# Mutations in a minibinder against a FeoA-like domain

The target was the ferrous iron transporter FeoA-like domain-containing protein.

Target sequence: MKLEDMKCGDTATVVTVSGSGQLRKRVLDLGLTRGTEVKMIRIAPLGDPVEIELRGYRLTVRKTEASVIELENLVSASDRTESGEAAL

Starting binder sequence: HIIKEIAYYYILKFRVKINDILTIILDKILPEDDDDDDEDGEGRKLKIEIRRPINNILTYISEKIIKIVMLLQ

All structures and changes in binding were predicted computationally, and none was measured in the laboratory.

## The polar contacts of the helices and loop

Step 1 introduced N19S/D20W/R44I into the starting binder, the initial baseline. In helix 1, N19 grazed target L59 and T60, and D20 formed salt bridges with target R26 and R62. In helix 2, R44 hydrogen-bonded to the backbone of target L28 and paired with target D29. With these mutations in place, the binder was predicted to match the baseline, which was retained. S19 hydrogen-bonded to target R26, W20 lay against target Q22 and R26, and I44 stayed against target L28 and D29. The new contacts may have offset the lost salt bridges.

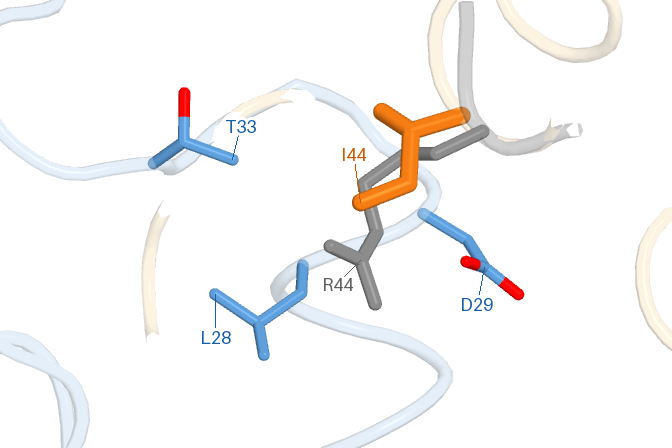
Binder mutation R44I, with the old side chain in gray, the new one in orange and target L28, D29 and T33 in blue. The close-ups each come from a single predicted structure, whose polar contacts are dashed; the discussion ignores those that don't recur across predictions.

Step 2 tested E5S/E32H/R44M. Binder E5 had skimmed target P45, loop residue E32 had paired with target K25, and R44 had engaged target L28 and D29. Neither baseline nor variant was the better predicted binder, and the mutations were dropped. H32 hydrogen-bonded to target K25, while M44 rested on target D29, G31 and R55. Neither original salt bridge seemed essential.

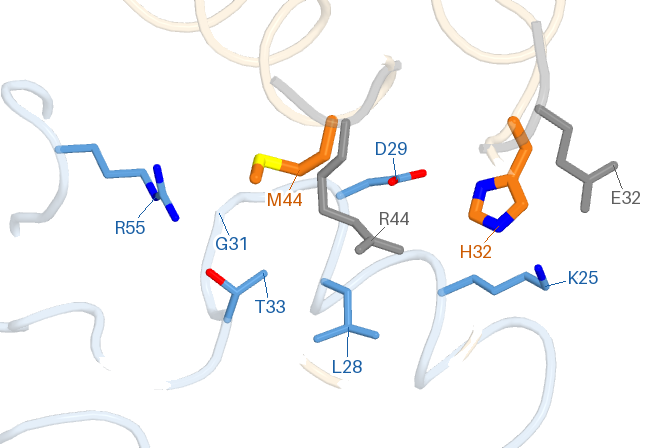
Binder mutations R44M and E32H with target K25, L28, D29, G31, T33 and R55.

Step 3 made Y8R/T59R, where Y8 had leaned on target R42 and T59 had only brushed target E51 and R58. The mutations spared predicted affinity and were not kept. R8 settled against target R42 and R59 against target R58, while the binder's E32 and E63 lost their salt bridges. Arginines can stack despite their shared charge, which may explain the tolerance.

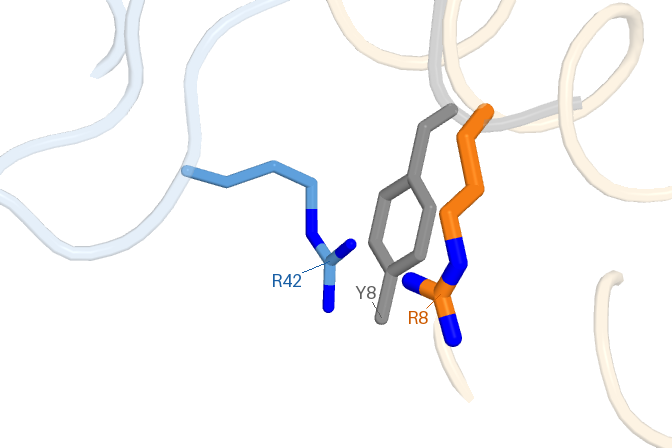
Binder mutation Y8R with target R42.

Step 4 combined K4E/Y9I/D35W. K4 had sat near the like charge of target R42, Y9 against target P45, and D35 marginally against target R24. Following the mutations, the modelled complex was about equally stable, so the baseline stood. E4 made no lasting contact, I9 still met target P45, and W35 reached target G21, R24 and K25. Removing a repulsion and adding loop contacts apparently brought no net benefit.

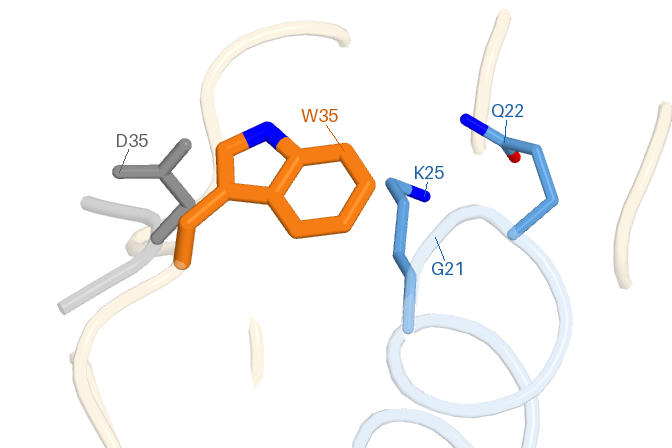
Binder mutation D35W with target G21, Q22 and K25.

Step 5, R44H/K47R, replaced two residues that each formed a salt bridge with target D29. In the prediction, the variant appeared to match the baseline and was set aside. H44 hydrogen-bonded to target D29, and R47 lay against it, near the positive charge of target K25. Hydrogen bonds gained here and along helix 1 may have compensated for the missing ion pairs.

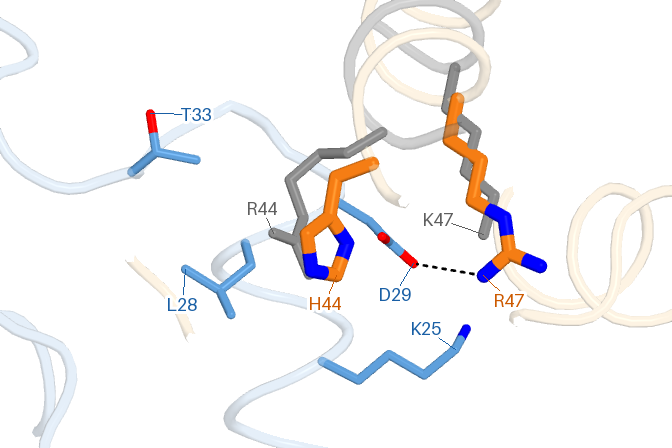
Binder mutations R44H and K47R with target K25, L28, D29 and T33.

## The target's strands and helix, and the binder's acidic loop

Step 6 introduced L12M/R51V. L12 had contacted target A44, P49, E51 and T60, and R51 had rested on L30 of the target helix. Of the two designs, the variant was the better predicted binder and became the baseline. M12 kept the leucine's partners and added target R42 and V50. V51 touched target L30 and Y57, and binder N19 and T23 also closed onto that leucine. A compact nonpolar residue at 51 plausibly let both helices gather around target L30, while flexible methionine spread across the strands, but neither mutation was tested alone.

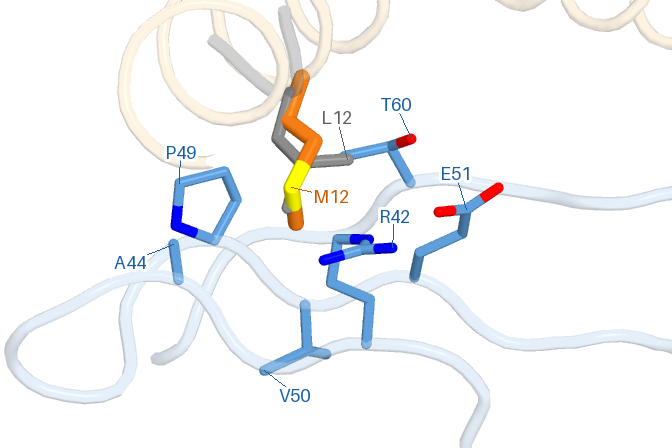
Binder mutation L12M with target R42, A44, P49, V50, E51 and T60.

Step 7 tested M12I/K13F/D38S. M12 had covered the strand surface, K13 had touched target P49, and D38 had made polar contacts with target T16, V17, R24 and R34. The mutations compromised predicted affinity and were discarded. I12 retained only target P49 and T60, F13 hardly reached target P49, and S38 had no stable partner. The β-branched isoleucine may have fitted the strands poorly, although the other mutations could have contributed.

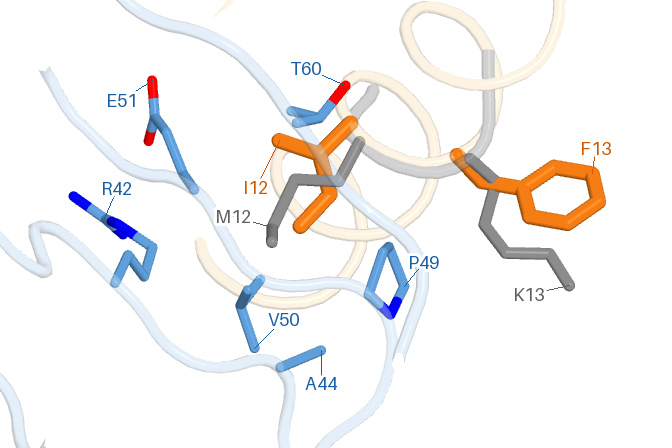
Binder mutations M12I and K13F with target R42, A44, P49, V50, E51 and T60.

Step 8 altered the loop with D37L/E39R. D37 had grazed target R24, and E39 had formed a salt bridge with target R34. The resulting complex was computed to be about as stable as before, and the baseline was retained. L37 made only glancing contact with target R24 and L28, as did R39 with target T33, suggesting that the salt bridge had contributed little.

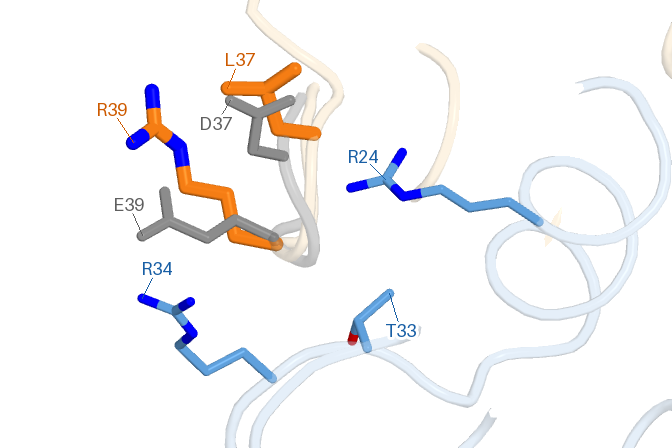
Binder mutations E39R and D37L with target R24, T33 and R34.

Step 9 made M12L/V16A/K64I. M12 had spanned the target strands, V16 had touched target P49, T60 and R62, and K64 had no persistent contact. With these mutations in place, the binder was expected to match the baseline, which stayed. L12 contacted target P49, E51 and T60, A16 lost target P49, and I64 remained unengaged. Leucine thus seemed adequate at 12, hinting that R51V had mattered in step 6.

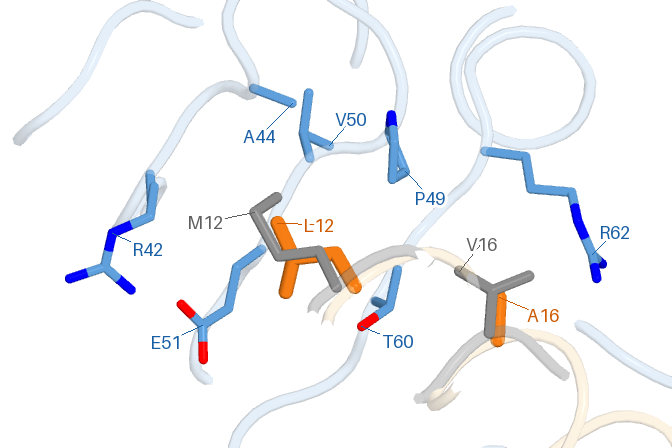
Binder mutations M12L and V16A with target R42, A44, P49, V50, E51, T60 and R62.

Step 10 tested D38E/R52Y. D38 had held its polar network with target T16, V17, R24 and R34, and R52 had lain on target Y57. Neither design emerged as the stronger predicted binder, so the variant was dropped. E38 lost the whole network, while Y52 contacted target G56 and Y57. Unless the tyrosine compensated, the network was dispensable, making D38S a less likely cause of the decline in step 7.

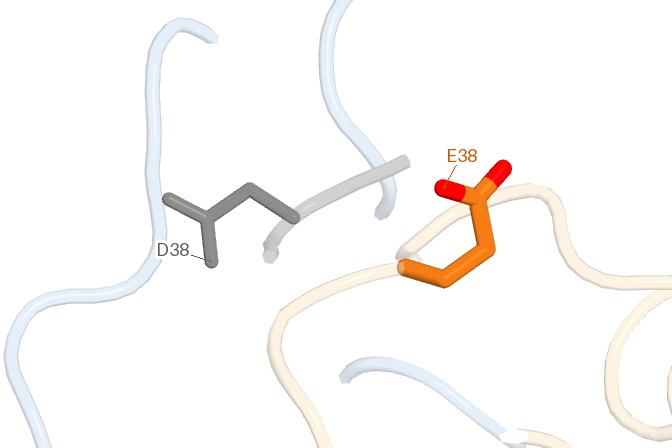
Binder mutation D38E, with the old binder laid onto the new pose and no target residue near enough to draw.

Step 11 combined Y8R/T23M/E39P. Y8 had touched target R42, T23 had met target R26 and L30, and E39 had paired with target R34. The mutations boosted predicted affinity and were carried forward. R8 lay against target R42, M23 against target L30 and P39 against target T33, while binder D38 released target T16 and V17. Earlier variants carrying Y8R or lacking E39 had been neutral, so a more hydrophobic partner for target L30 was a plausible, though unisolated, explanation.

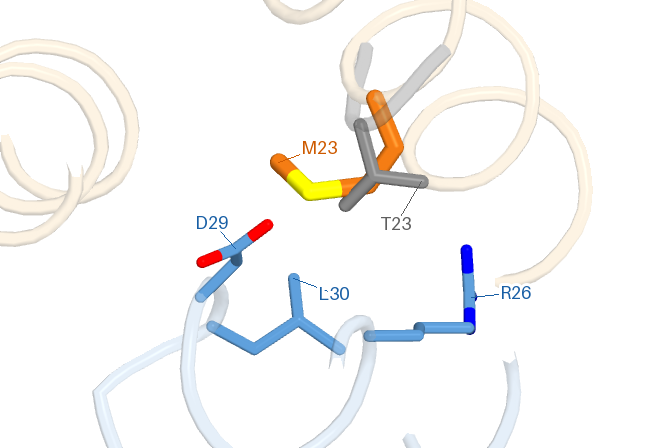
Binder mutation T23M with target R26, D29 and L30.

Step 12 introduced V16L/E32Q/P39E. V16 had contacted target P49, T60 and R62, E32 had by then only skimmed target K25, and P39 had touched target T33. Following the mutations, the modelled complex was more stable, and the variant became the baseline. L16 added target V61 to the valine's partners, and Q32 remained marginal. The restored E39 lay along target L28, T33 and R34, forming a salt bridge and a backbone hydrogen bond with the last. Leucine's longer reach, the reseated loop or both could have been responsible.

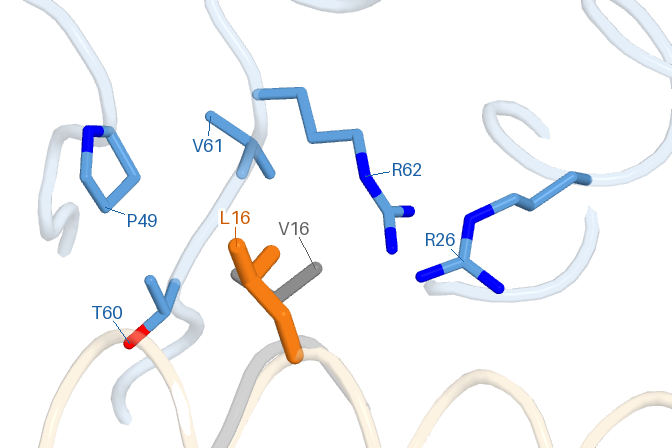
Binder mutation V16L with target R26, P49, T60, V61 and R62.

Step 13 made R8E/K13L/V51A. R8 had rested on target R42, K13 had brushed target P49, and V51 had contacted target L30 and Y57. With these mutations in place, the binder was predicted to underperform the baseline and was discarded. E8 gained a salt bridge with target R42 and L13 settled on target P49, but A51 lost both of the valine's partners. The likeliest reading was that alanine was too short for this hydrophobic patch and the new contacts could not compensate.

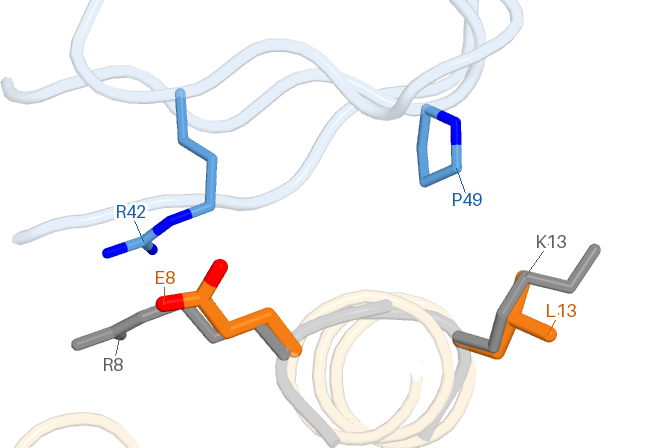
Binder mutations R8E and K13L with target R42 and P49.

## The periphery of the interface

Step 14 tested I50Y alone, at a helix 2 position without a lasting target contact. Neither design was the better predicted binder, and isoleucine was retained. Y50 also found no partner, presumably because this position, unlike its neighbor 51, faced away from the target.

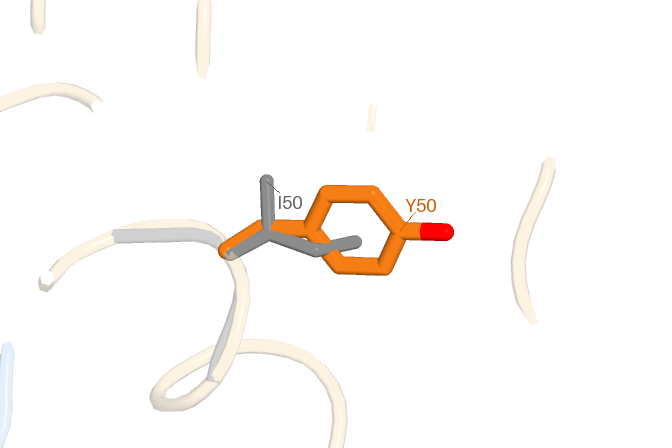
Binder mutation I50Y, with no target residue near enough to draw.

Step 15 made D40N. In the starting design D40 had contacted target T33 and R55, but it no longer did so consistently. The mutation spared predicted affinity and was not adopted. N40 was likewise unengaged, so the charge probably mattered little in this baseline.

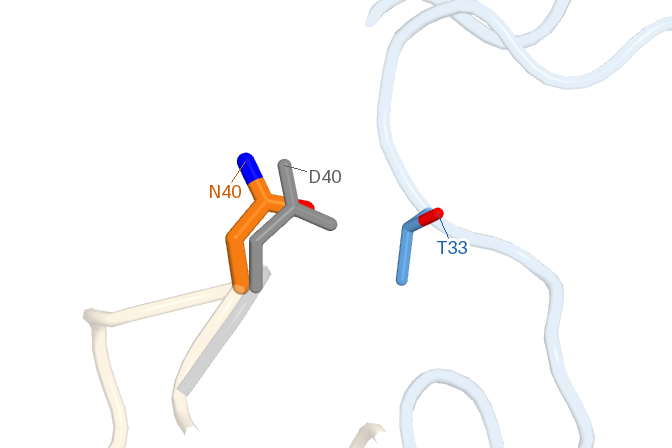
Binder mutation D40N with target T33.

Step 16 introduced H1S at the binder's N terminus, where histidine had no stable target partner. Following the mutation, the complex was computed to be more stable, and S1 joined the baseline. Serine made no lasting contact either, and binder E39 ceased to pack against target R34. The contacts did not explain the gain.

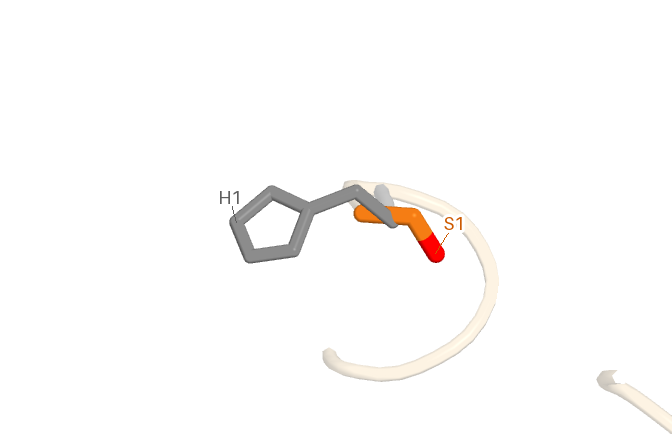
Binder mutation H1S, with no target residue within drawing range.

Step 17 tested I2M at the start of helix 1, also clear of the target. With M2 in place, the binder was predicted to match the baseline, which was kept. Methionine gained no contact, consistent with a position outside the interface.

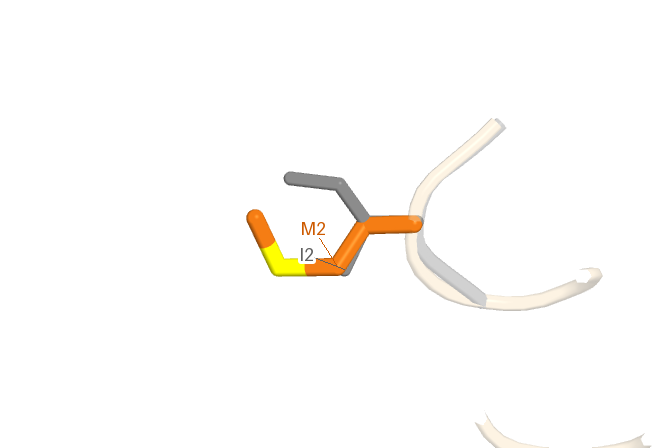
Binder mutation I2M, with no target residue close enough to show.

Step 18 combined Y9L/K13T/D36N. Y9 had rested on target A44, while K13 had grazed target P49, and D36 target R24 and L28. Neither design led in predicted binding, and the mutations were dropped. L9 only skimmed target A44 and P49, T13 had no steady partner, and N36 remained marginal. Binder E39 lost contacts as Q32 and D35 gained them with target K25 and R24, respectively, suggesting that the loop could trade one polar contact for another.

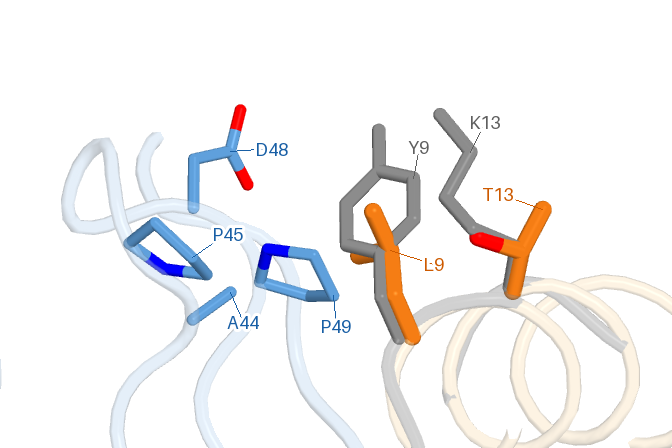
Binder mutations Y9L and K13T with target A44, P45, D48 and P49.

## The interface as a whole

The best design was that of step 16, which carried H1S/Y8R/L12M/V16L/T23M/E32Q/R51V. It was predicted to bind far better than the starting design, and its interface was modelled with confidence.

Final binder sequence: SIIKEIARYYIMKFRLKINDILMIILDKILPQDDDDDDEDGEGRKLKIEIVRPINNILTYISEKIIKIVMLLQ

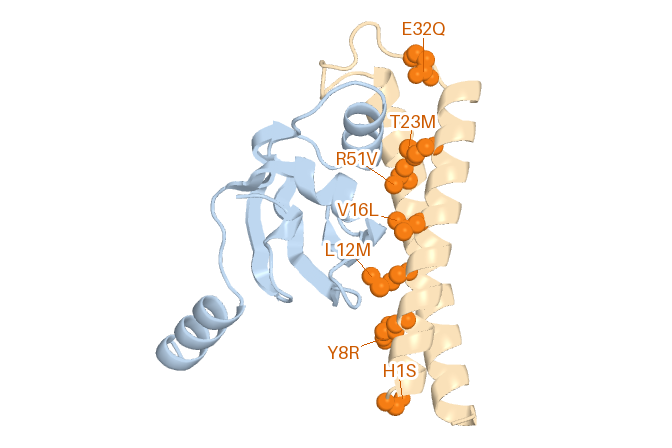
The whole final complex, with the target in pale blue, the binder in pale orange and side chains that differ from the start as orange spheres.

The predictions favored nonpolar side chains on two target patches, although these assignments were inferred from grouped mutations. The surface around target P49, T60 and V61 suited methionine or leucine at binder position 12 and leucine at 16. The patch formed by target L30 and Y57 suited valine at binder position 51, with methionine at 23 also covering the target leucine. Around these, the final design kept salt bridges from binder R15 to target E51, from D20 to target R26 and R62, and from R44 and K47 to target D29. R15 was never mutated, and the other three could be replaced with little predicted effect.

The predictions argued for avoiding isoleucine at binder position 12 and alanine at 51, each of which lost packing in a variant expected to bind more weakly. Matching the charge of target R42 showed no evident advantage, and individual salt bridges from the binder loop were often expendable. Overall, they favored hydrophobic side chains of the right length and shape to cover both patches over additional charge pairs at the rim.